The target was a DUF2019 domain-containing protein from unclassified Rhodoblastus.

Target sequence: MVIKWSQLVIPDLVQEFKQSAMTYYSACDDENFRKQKVKVKHTNKIIEALDCFGAEGRLALVPLLDDPDQGIRVVAAAFLLKRFPEQAIAALEEVRKGPTYFPRMDAWSFLDSYAKGKWCR

Starting nanobody binder, numbered sequentially along its chain: QVQLVESGGGLVQPGRSLRLSCAASGYISRINGMAWYRQAPGKQRELVASILAFGFIDYADSVKGRFTISRDNGKNTVYLQMNSLKPEDTAVYYCNVIPGDYWGQGTQVTVSS

Every structure and every effect on binding described here came from computation, not experiment.

In the first round, giving the binder leucine in place of Ser50 and threonine in place of Ala53, both in CDR2, was predicted to leave binding about the same. Leu50 reached the target's Lys118, where serine had made no steady contact. Thr53 kept alanine's contact with the target's Phe110, packed against Asp106 and hydrogen-bonded to Tyr24. The extra contacts brought no clear benefit, and neither mutation was kept.

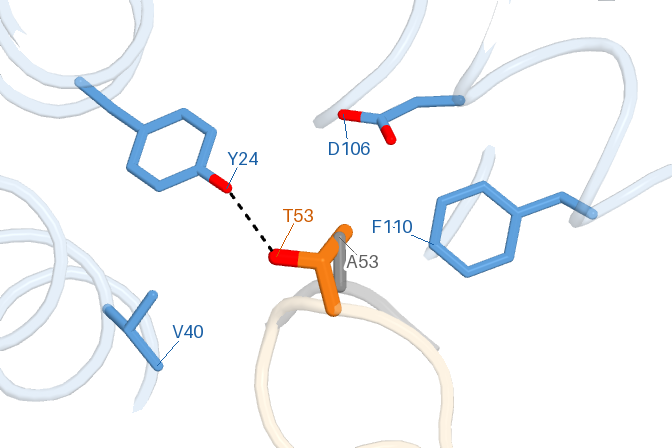
Threonine in place of Ala53 near Tyr24, Asp106 and Phe110, with the old side chain gray, the new one orange and the target's residues blue. Here and below, any dashes link polar atoms that lie close in one sampled model; some don't hold up in repeat predictions, and the text doesn't count them.

With serine in place of Asn32 in CDR1 and leucine in place of Phe54 in CDR2, predicted binding rose. Ser32 stayed against the target's Met105 and added hydrogen bonds to Asp106 and Ser109. Leu54 retained the target's Tyr24, Val75 and Asn44, gave up Val40, Thr43, Phe79 and Arg121, and gained Phe110. The binder's Arg30 lost its polar bonds to the target, but serine's new ones may have compensated. The pair was carried forward as the best design so far.

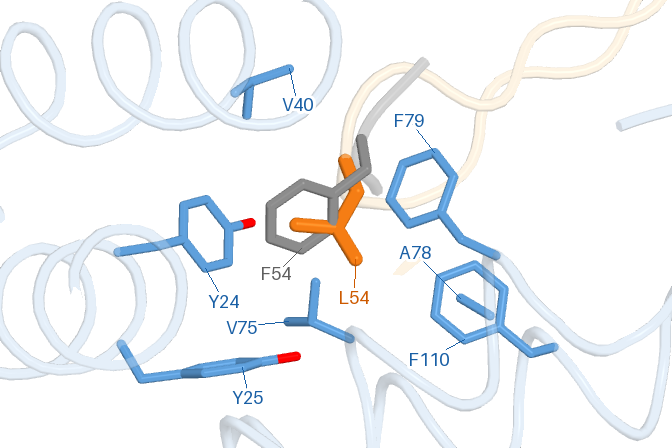
Leucine in place of Phe54, among the target's Tyr24, Val75, Phe79 and Phe110.

Computationally, the binder carrying aspartate in place of Ser32 and asparagine in place of Leu52 bound far less well than the best design so far. It had no reliable placement on the target. Aspartate may have been repelled by the target's Asp106, while polar asparagine probably suited the rings of Phe110 and Trp119 less than leucine had. Both were discarded.

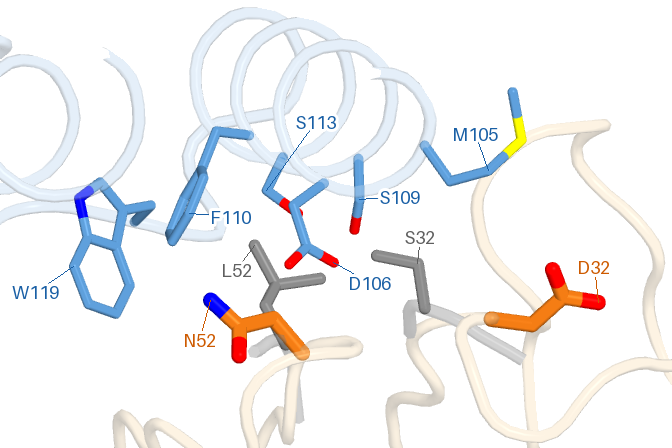
Asparagine in place of Leu52 and aspartate in place of Ser32, with the target's Asp106, Ser109, Phe110 and Trp119.

Introducing aspartate in place of Ser32 with tyrosine in place of Phe56, in CDR2, was expected to make binding much weaker. Again the binding geometry was uncertain. Phe56 had nestled among the target's Ala78, Phe79, Phe110, Trp119 and Arg121, a largely nonpolar site that might not accommodate a hydroxyl, though Asp32 alone could have been responsible.

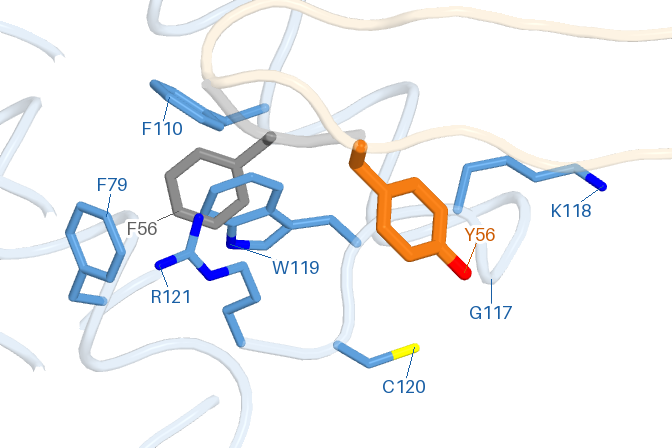
Tyrosine in place of Phe56, near the target's Phe79, Phe110, Trp119 and Arg121.

Given phenylalanine in place of Arg30 in CDR1 and tyrosine in place of Phe56, modelled binding dropped sharply. No dependable complex emerged. Arg30 had rested on the target's Tyr101 and Phe102, rings that can attract a positive side chain. Tyr56 had now featured in both this setback and the previous one, but never alone.

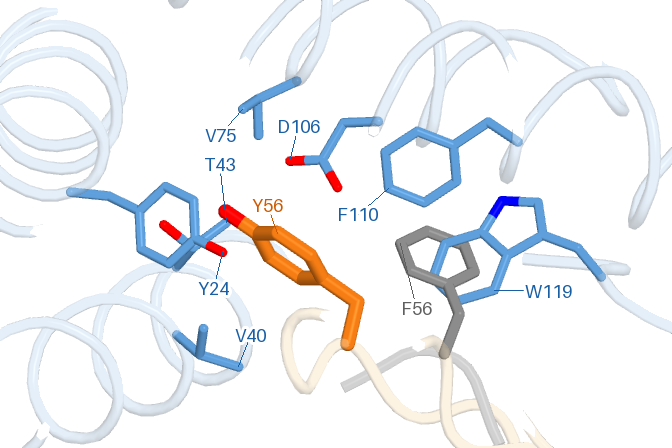
Tyrosine in place of Phe56, with target residues including Val75, Phe110 and Trp119.

In the model, isoleucine in place of Leu52 and phenylalanine in place of Gly55, both in CDR2, compared very poorly with the best design so far. Ile52 kept the target's Phe110 but lost Trp119. Glycine had only grazed the target's Val40 and Arg121, whereas Phe55 lay against Tyr24, Val40, Thr43, Val75 and Phe79. The binder's Leu54 lost its hold on Tyr24, Val75 and Asn44, suggesting that the new ring displaced its neighbor.

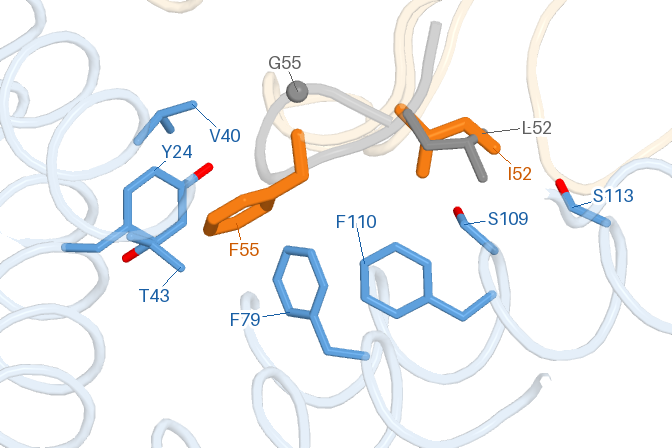
Phenylalanine in place of Gly55 and isoleucine in place of Leu52, with the target's Tyr24, Val40, Phe79 and Phe110.

Putting serine in place of Arg30 and arginine in place of Gly55 was predicted to weaken binding greatly. The binder could not be placed with confidence. Serine was probably too short to cover the target's Tyr101 and Phe102, and Arg55 would have brought bulk and like charge toward the target's Arg121. Ser32 and Leu54 remained the only mutations kept.

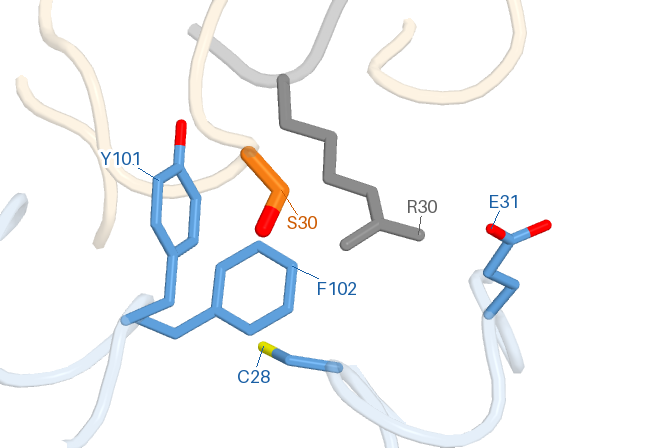
Serine in place of Arg30, overlaid on the earlier pose beside the target's Tyr101 and Phe102.

With arginine in place of Ser32 and serine in place of Gly33, both in CDR1, computed binding stayed roughly level. Arg32 traded serine's hydrogen bonds for a salt bridge to the target's Asp106, a hydrogen bond to Tyr24 and packing against Phe102, while keeping Met105. Ser33 merely brushed the target's Ser109. Neither was adopted, but tolerance of arginine supported the idea that aspartate's charge had been unwelcome here.

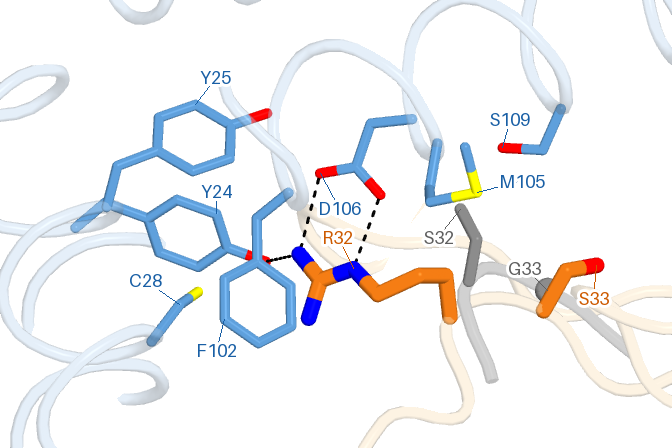
Arginine in place of Ser32 and serine in place of Gly33, near the target's Tyr24, Asp106 and Ser109.

Computationally, the binder with valine in place of Ile28 in CDR1 and alanine in place of Pro99 in CDR3 bound more favorably than the best design so far. Val28 only skimmed the target's Tyr101, and Ala99 kept Met105 and Trp108 but lost Ser109. The gain may have been indirect, since the binder's Ser32 added hydrogen bonds to the backbone of the target's Met105 and Asp106. Both mutations went forward.

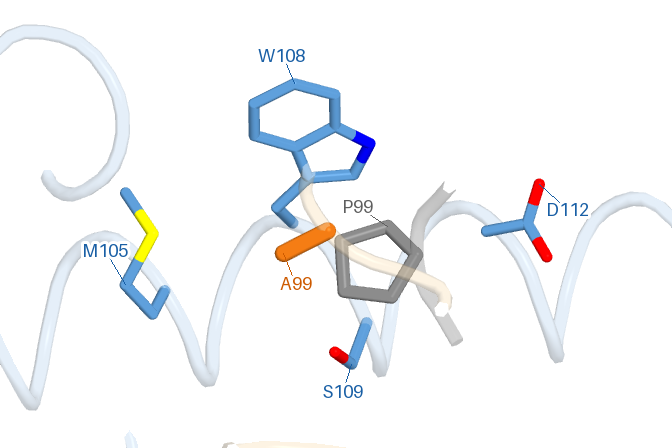
Alanine in place of Pro99, beside the target's Met105, Trp108 and Ser109.

Adding arginine in place of Asp58 in CDR2 and leucine in place of Gly100 in CDR3 was expected to make binding far weaker. Asp58 had lightly touched the target's Lys118, and arginine now pressed against it, plausibly turning attraction into repulsion. Leu100 packed against the target's Met105, where glycine had just grazed Trp108. The pair was set aside.

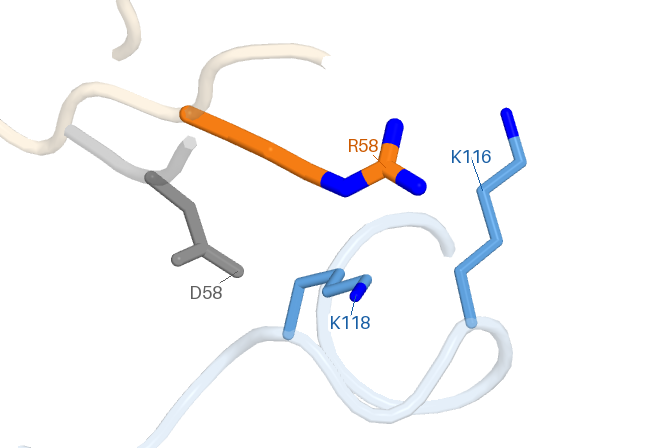
Arginine in place of Asp58, with the target's Lys116 and Lys118.

Given glutamate in place of Ser29 in CDR1 and arginine in place of Asp58, predicted binding fell steeply. No trustworthy arrangement was found. Ser29 had made no steady contact, so a positive charge near the target's Lys118 was again the readier explanation, although glutamate could have contributed.

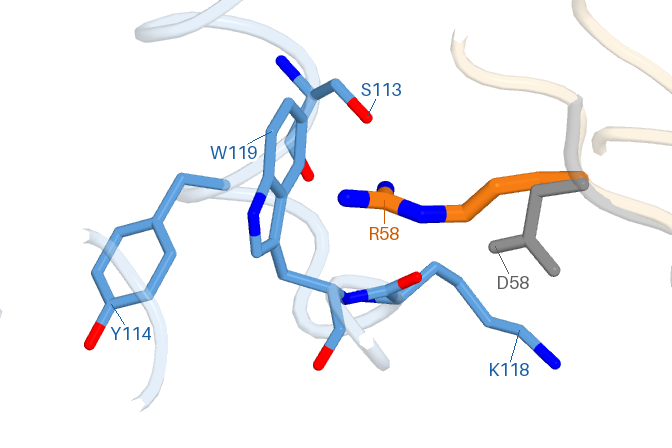
Arginine in place of Asp58, overlaid on the earlier pose near the target's Lys118 and Trp119.

As modelled, glutamate in place of Ser29 with leucine in place of Gly100 bound less well than the best design so far. Glu29, like serine, had no lasting contact, and Leu100 again met the target's Met105. The contacts did not explain the loss, although it was milder than with either pairing that included Arg58. Neither mutation was retained.

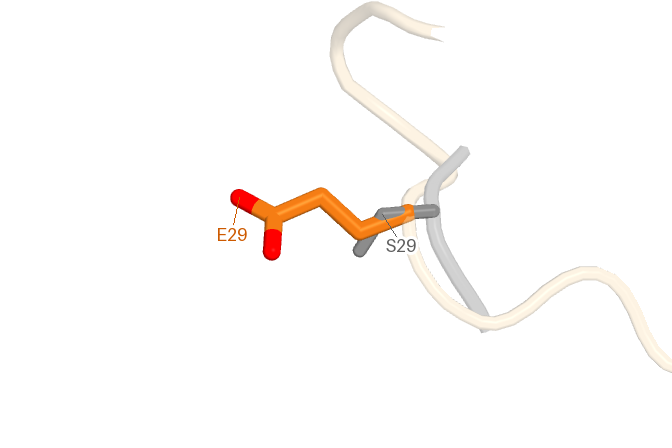
Glutamate in place of Ser29, with no target residue close enough to draw.

Introducing proline in place of Ala99 with leucine in place of Gly100 was predicted to tighten binding. The restored proline regained the target's Ser109, and Leu100 now covered Trp108 as well as Met105. The binder's Arg30 also recovered its hydrogen bond to the target's Tyr24. Leu100 had fared poorly next to alanine, so rigid proline may have positioned it on this hydrophobic patch. This became the best design so far.

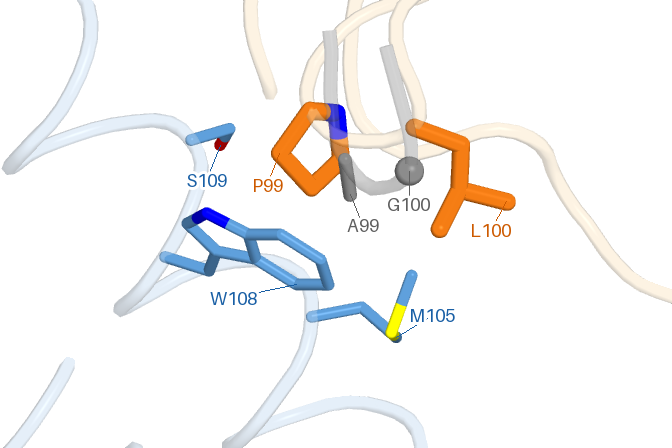
Proline in place of Ala99 and leucine in place of Gly100, against the target's Met105, Trp108 and Ser109.

With leucine in place of Ser29 and isoleucine in place of Leu54, computed binding declined severely. The model found no convincing placement. Ser29 had by then settled against the target's Phe102, while Leu54 lay among Tyr24, Val75, Phe79 and Phe110. Unlike leucine and phenylalanine, isoleucine branches beside the backbone and may have disturbed this residue's backbone hydrogen bond to the target's Asn44, though Leu29 could not be ruled out.

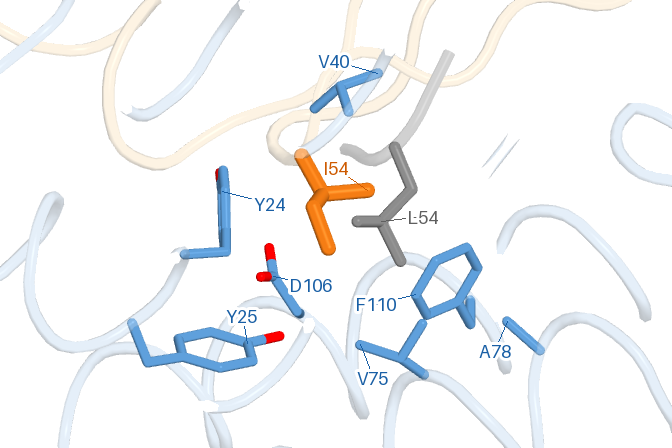
Isoleucine in place of Leu54, among the target's Tyr24, Val75 and Phe110.

Computationally, the binder carrying asparagine in place of Phe56 and proline in place of Ile98, in CDR3, bound much worse than the best design so far. Its position was unresolved. Small, polar asparagine probably could not fill the site lined by the target's Phe79, Phe110 and Trp119. Proline may also have distorted CDR3 where Ile98 had touched the target's Ser109. Both were rejected.

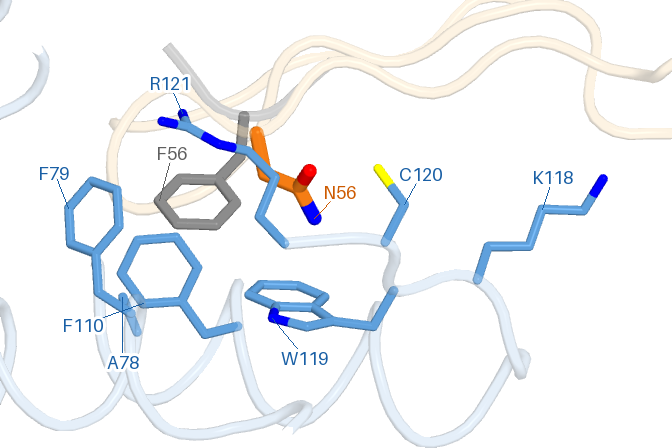
Asparagine in place of Phe56, overlaid on the earlier pose near the target's Phe79, Phe110 and Trp119.

Adding lysine in place of Ser29 and aspartate in place of Gly55 was expected to strengthen binding. Lys29 reached the target's Tyr101 as well as Phe102, its long, positive side chain plausibly suiting both rings. Asp55 packed against the target's Val40, while the binder's Leu54 lost Phe79. Aspartate may have been easier to accommodate than phenylalanine or arginine at position 55. Both mutations were kept, their separate contributions unknown.

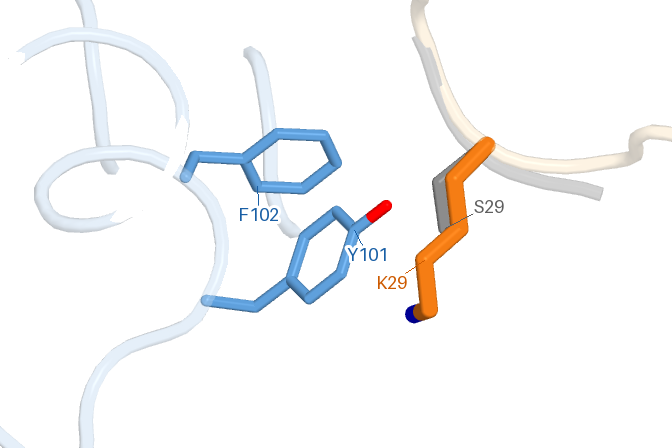
Lysine in place of Ser29, beside the target's Tyr101 and Phe102.

That design was the best overall, predicted to bind far better than the starting nanobody, with a confidently modelled interface. It differed from the start by Val28, Lys29, Ser32, Leu54, Asp55 and Leu100.

Final sequence: QVQLVESGGGLVQPGRSLRLSCAASGYVKRISGMAWYRQAPGKQRELVASILALDFIDYADSVKGRFTISRDNGKNTVYLQMNSLKPEDTAVYYCNVIPLDYWGQGTQVTVSS

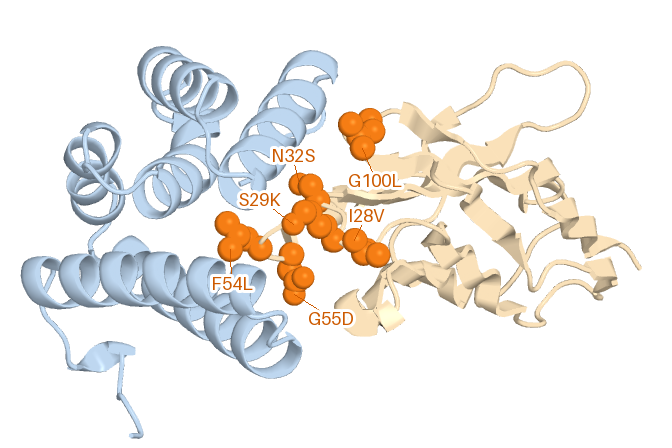
The whole final complex, with the target pale blue, the binder pale orange and the changed side chains as orange spheres.

The predictions favored a hydrophobic CDR2, with Leu52, Leu54 and Phe56 covering the target's Tyr24, Val75, Phe79, Phe110 and Trp119. In CDR1 they favored long, positive side chains at 29 and 30 against the target's Tyr101 and Phe102, and a hydrogen-bond donor at 32 facing Asp106, with which Arg30 also formed a salt bridge in the final model. In CDR3, Pro99 and Leu100 together suited the target's Met105 and Trp108, while Asp58 in CDR2 complemented its Lys118.

Because mutations came in pairs, the cautions remained inferences. The predictions argued against aspartate at binder position 32, arginine at 58, bulky residues at 55, isoleucine at 54, glutamate at 29, and replacing Arg30, Leu52 or Phe56.